# Fitting a minibinder around a methyltransferase arginine

An arginine sits on one of the helices of this target, a C-methyltransferase domain-containing protein, offering a partner both a positive charge and a long side chain to pack against. The starting design, a 63-residue minibinder, approached it with two helices and flanking loops.

Target sequence: MKPSIYSTFGRNVRRAKAELSEFITDQIKNGKTVYVYGASTRGNTILQYCRLDHRLIKKATDANPEKWGLRTPGTEIPIVSKEEARRDNPDFFLVLPHHFLKEITREEEKYLESGGKFIVPLPRFQVLETN

Starting binder: VLFFDIDPDEATLDELLEILFSYEFFFEINGEDVDEELYDRLEREMNRIYRAYYRRRGLFFDP

All structures and binding outcomes here are computed, with no experiments behind them. Each mutant was built on and compared with the best design so far, called the template.

## Y50S/Y54K

On the binder's second helix, Y50 lay against that arginine, target R42, and against T45. Binder Y54 hydrogen-bonded to target Q48 and touched P73. Given Y50S/Y54K, the binder was predicted to bind far worse. It had no reliable docked position, perhaps because losing both rings removed too much packing surface.

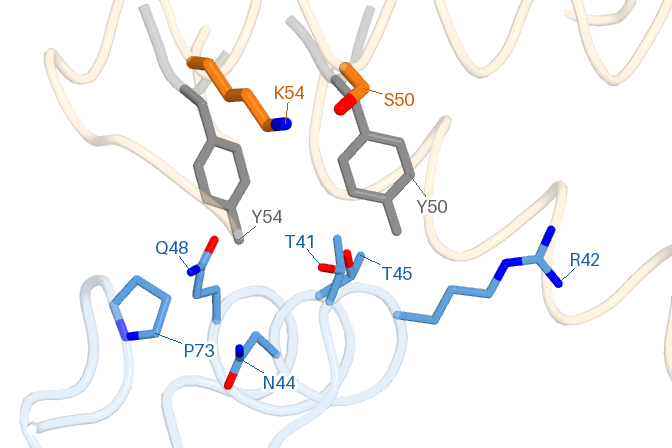
Y50S/Y54K near target R42, T45, Q48 and P73, with old side chains gray, new ones orange and target residues blue. These views use one predicted model apiece and draw its polar contacts as dashes; the discussion ignores those that don't recur across predictions.

## E18F/Y53T

Binder E18, on the first helix, formed a salt bridge with target R14 and touched I5 and Y49. Binder Y53 hydrogen-bonded to target Q48. With E18F/Y53T, the modelled complex seemed more loosely bound. Its arrangement was uncertain, but phenylalanine cannot form a salt bridge, and threonine was probably too short to reach Q48.

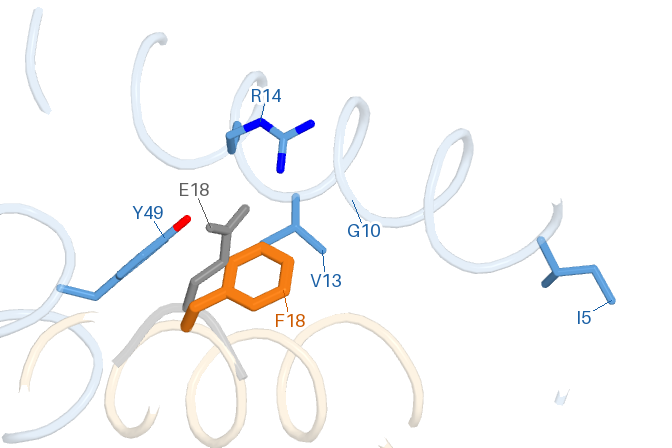
E18F beside target I5, R14 and Y49.

## E24Q/L59W

Binder E24 paired with the charge of target R42, while L59, in a binder loop, rested on target P73 and G74. In the E24Q/L59W mutant, predicted recognition of the target was better, and it became the template.

Q24 still lay along R42 but hydrogen-bonded to its backbone. W59 kept the leucine's contacts and also reached target Q48, although binder Y54 lost its hydrogen bond there. The broader ring, the new backbone bond or both may have helped.

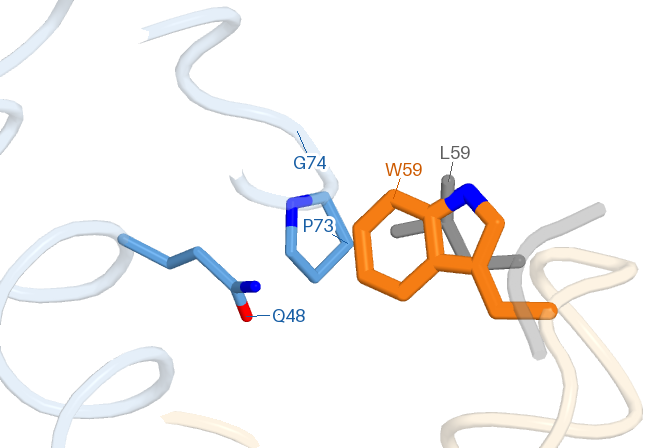
L59W against target Q48, P73 and G74.

## V1H/E28F

Binder V1 only grazed target M1. E28, on the binder's first helix, hydrogen-bonded to target H98 and H99 and touched L122 and P123. In the computational screen, V1H/E28F was predicted to weaken binding.

H1 found no lasting partner. F28 touched the same residues as the glutamate without hydrogen bonds, and binder F21 lost contact with target A16. The ring may have been too bulky here.

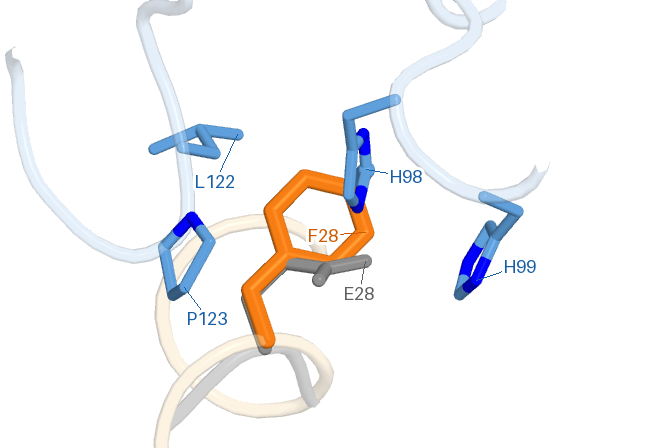
E28F among target H98, H99, L122 and P123.

## E18Q/L20I

Binder E18 held its salt bridge to target R14 and a hydrogen bond to Y49, while binder L20 brushed target T45. With the template as the baseline, E18Q/L20I sharply lowered predicted affinity. No dependable model of the complex emerged. Glutamine keeps glutamate's shape without its charge, which points to the salt bridge, though isoleucine's branching may also have disturbed the helix.

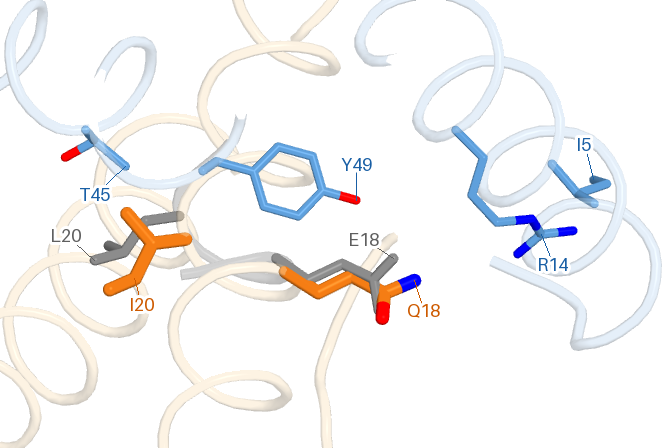
E18Q/L20I near target I5, R14, T45 and Y49.

## V1K/S22F/E28Q

Binder V1 was hardly engaged, S22 touched target F9, and E28 bonded to the target's histidine pair. With V1K/S22F/E28Q made, binding was expected to be poorer.

K1 made no stable contact, F22 reached target Y6 as well as F9, and Q28 kept the hydrogen bond to H98 but not H99. Binder E18 lost its bond to target Y49. The added bulk may have nudged the first helix, though no single change could be blamed.

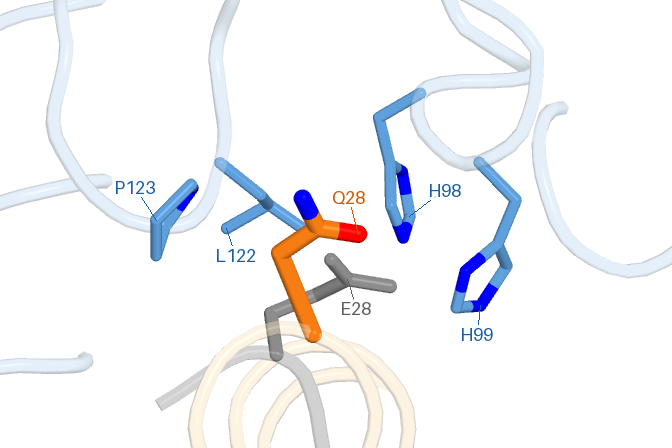
E28Q beside target H98, H99, L122 and P123.

## E28A

This change cut binder E28, the hydrogen-bond partner of target H98 and H99, back to a methyl group. Given E28A alone, the binder was predicted to bind better, and this mutant became the template.

A28 still touched target H98, L122 and P123, so the histidine bonds were evidently dispensable. Alanine favors helices and avoids burying a charge, and its small size may have suited this spot better than phenylalanine or glutamine.

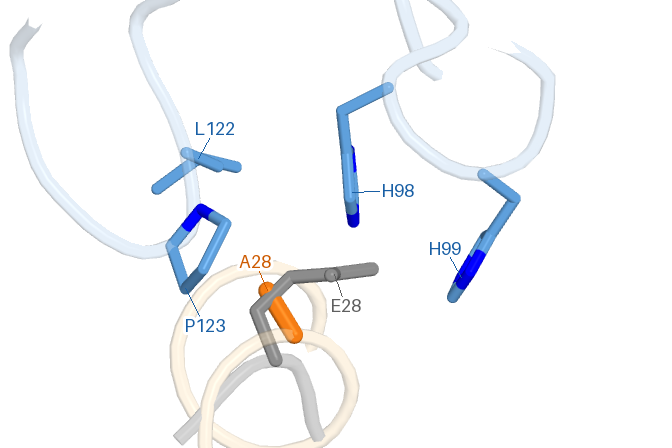
E28A next to target H98, H99, L122 and P123.

## L17Y/E18R/Q24R

On the binder's first helix, L17 sat against target T45, Q48 and Y49, E18 bonded to Y49, and Q24 to the backbone of R42. With L17Y/E18R/Q24R, the predicted complex seemed more loosely bound.

The binder shifted. Y17 took up target I46 and Y49, which binder F21 lost, and R24 bonded to the backbone of target L96. R18 ended up near target R14, where like charges probably repelled.

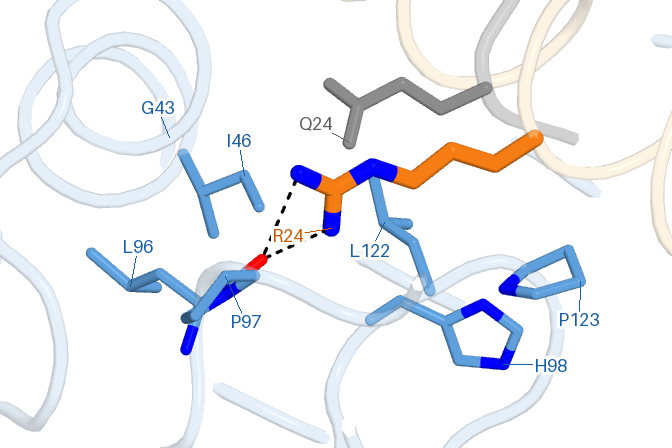
Q24R near target I46, L96, H98 and L122, with the old binder laid onto the new pose.

## F25L/E43D

Binder F25 covered target F9, N12, V13, A16 and L122, and E43 on the binder's second helix formed a salt bridge with target R42. In the F25L/E43D mutant, computed recognition of the target improved, making it the template.

L25 kept F9, V13 and L122, and D43 kept the salt bridge. Binder F21 regained target L122, while binder Y53 settled against target T45 and Q48. One or both shorter side chains may have let their neighbors sit closer.

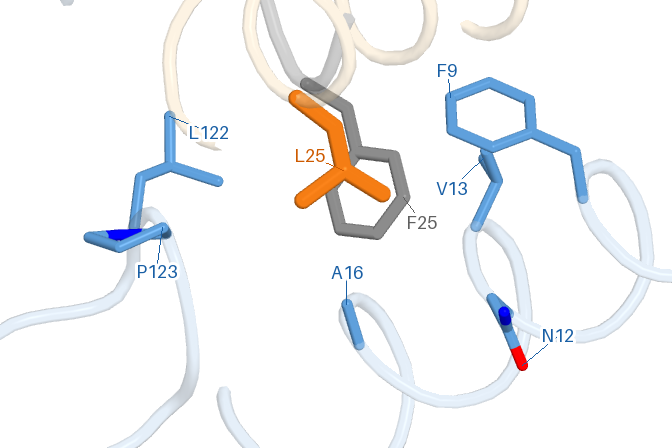
F25L against target F9, N12, V13, A16 and L122.

## D62N

Near the binder's C-terminus, D62 hydrogen-bonded through its backbone to target T41. D62N was predicted to leave binding essentially unchanged, and the template stayed. N62 made the same bond, which presumably did not depend on side-chain charge.

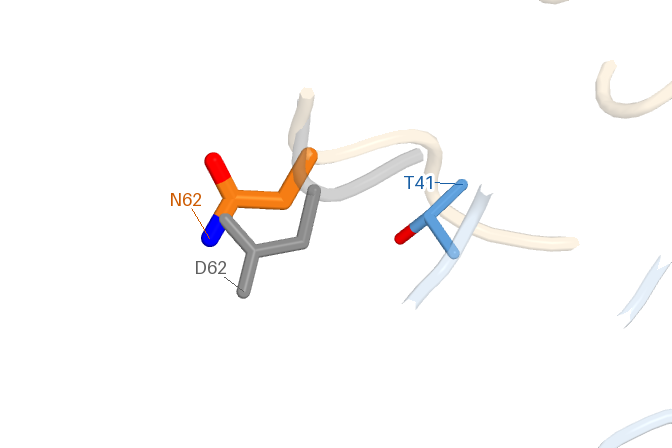
D62N beside target T41.

## L2Y/A28M/Y54H

Binder L2 had no regular partner, A28 touched target H98 and P123, and Y54 now rested on target T41, bonding to its backbone. Relative to the template, L2Y/A28M/Y54H greatly lowered computed affinity.

Y2 skimmed the target's N-terminus and H54 lost hold of T41. M28 added target L122, but binder L25 lost target V13 and binder Y50 lost target R42. Crowding at position 28 and the missing tyrosine were both plausible causes.

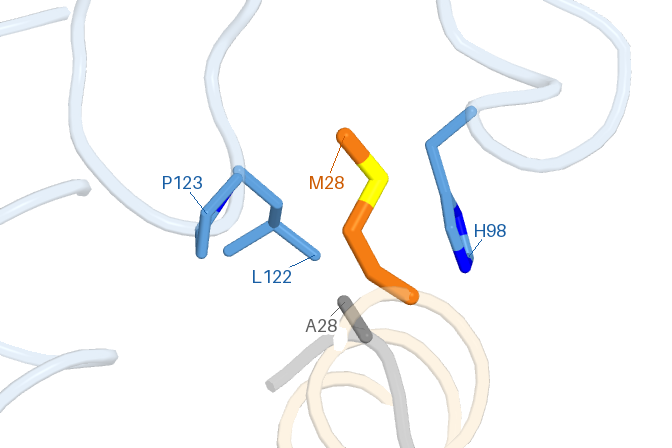
A28M among target H98, L122 and P123.

## D5F

D5, in the binder's N-terminal loop, made only glancing contact with target K2. With D5F made, predicted binding was comparable, so the template was kept. F5 found no consistent contact, suggesting that this position lay outside the working interface.

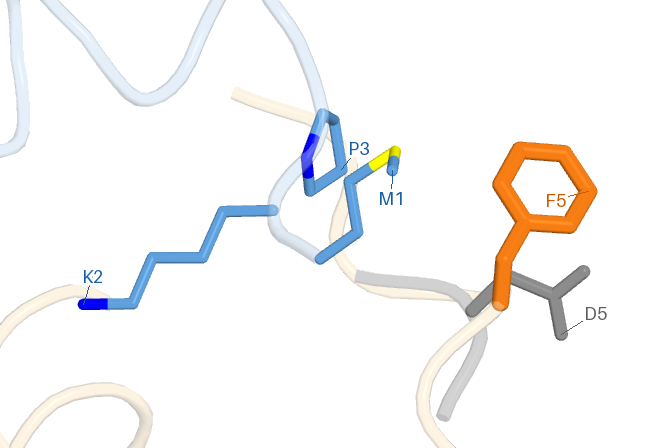
D5F near target M1, K2 and P3.

## L2P/Y50I/D62E

Binder L2 remained unengaged, Y50 lay on target R42 and T45, and D62 made its backbone bond to target T41. Given L2P/Y50I/D62E, the binder was expected to bind better, and this became the template.

P2 stayed unengaged, I50 kept R42, and E62 only brushed T41. Binder F4, L20 and L25 gained target S4, T45 and P123, respectively, while binder Y54 lost its bond to T41. Isoleucine may have preserved nonpolar packing that serine could not, but the contacts did not clearly explain the gain.

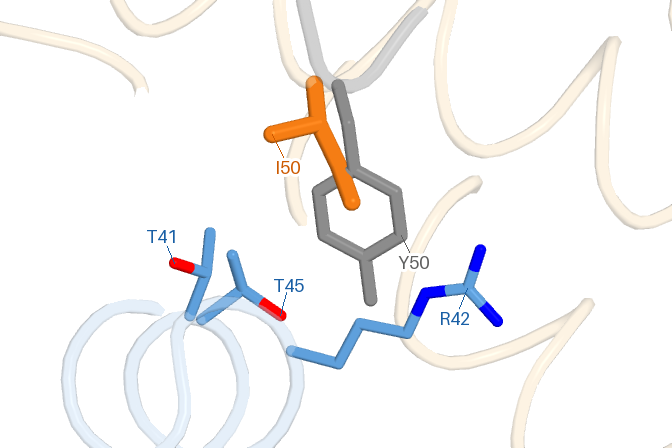
Y50I beside target T41, R42 and T45.

## I29A/M46L

Binder I29 just reached target P123, and M46, on the binder's second helix, leaned on target R42. With I29A/M46L, the modelled complex seemed about as tightly bound, and neither change was kept. A29 and L46 reproduced those contacts, so leucine apparently could stand in for methionine along the arginine.

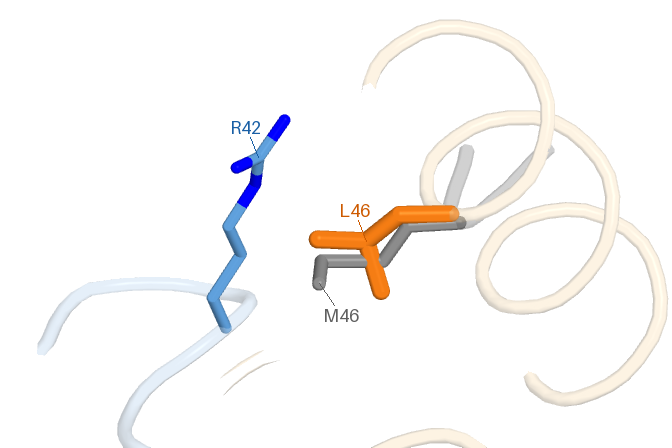
M46L against target R42.

## L17F/Q24D/F27N

Binder L17 touched target T45, Q48 and Y49. Binder Q24 bonded to target T45 and the R42 backbone, while F27 grazed target H99. In the L17F/Q24D/F27N mutant, predicted recognition was far poorer.

The binder could not be placed with confidence. Aspartate is shorter than glutamine and cannot donate its hydrogen bonds, and a ring at position 17 may have crowded binder F21, as tyrosine seemed to.

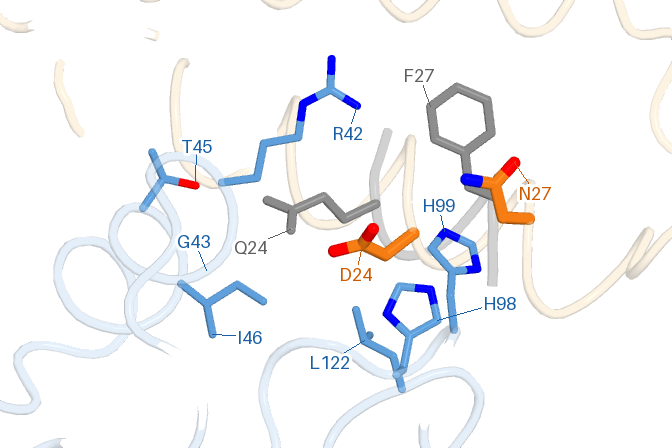
Q24D/F27N near target R42, T45, I46 and H99, with the mutant laid onto the earlier design's pose.

## S22A/M46L

Binder S22 lightly touched target F9 and V13, and M46 lay against target R42. S22A/M46L was predicted to leave binding about the same, so the template stood. A22 still grazed V13 and L46 again met R42, suggesting that neither the hydroxyl nor the sulfur mattered much.

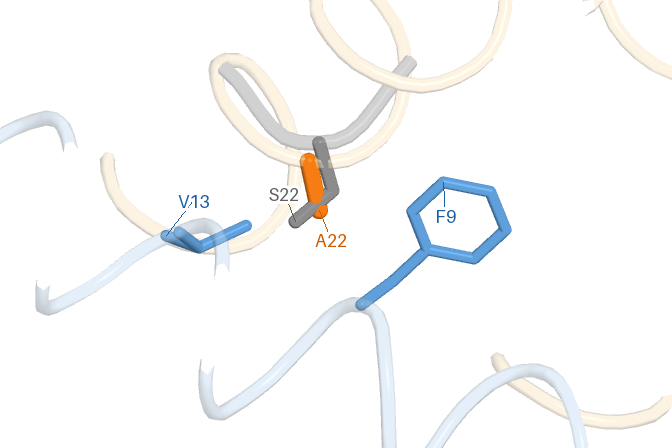
S22A near target F9 and V13.

## The final design

The best design carried L2P/E24Q/F25L/E28A/E43D/Y50I/L59W/D62E. It was predicted to bind far better than the start, with a confidently modelled interface.

Final binder: VPFFDIDPDEATLDELLEILFSYQLFFAINGEDVDEELYDRLDREMNRIIRAYYRRRGWFFEP

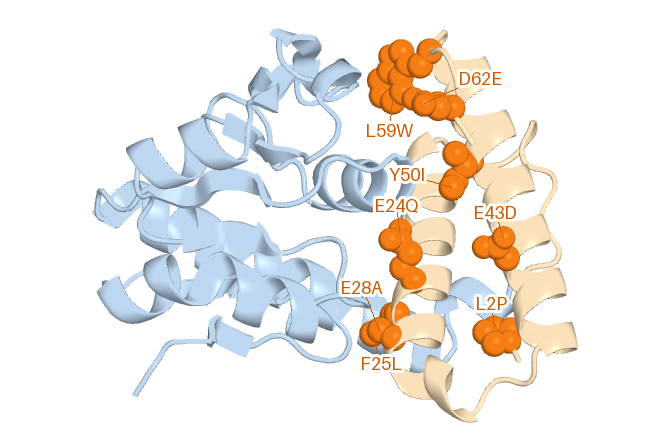
The final complex, with the target pale blue, the binder pale orange and the side chains that differ from the start as orange spheres.

## What this target wants

The predictions favor surrounding target R42 with an acid at binder position 43, nonpolar side chains at 46 and 50, a hydrogen bond from N47, and glutamine at 24 to meet its backbone. On the binder's first helix, they favor L17, F21 and L25 over the patch formed by target F9, V13, I46, Y49 and L122, with alanine at 28 beside target H98 and P123. Around the edges, the best model paired binder D14 and E18 with target R51 and R14, Y53 and W59 with target Q48, and Y54 with target T41.

The predictions argue against large side chains at binder position 28, rings at 17, arginine or aspartate at 24, and replacing E18 or Y54. Those warnings come from mutants with several changes, so they are less certain than the preference for alanine at 28, which was tested alone.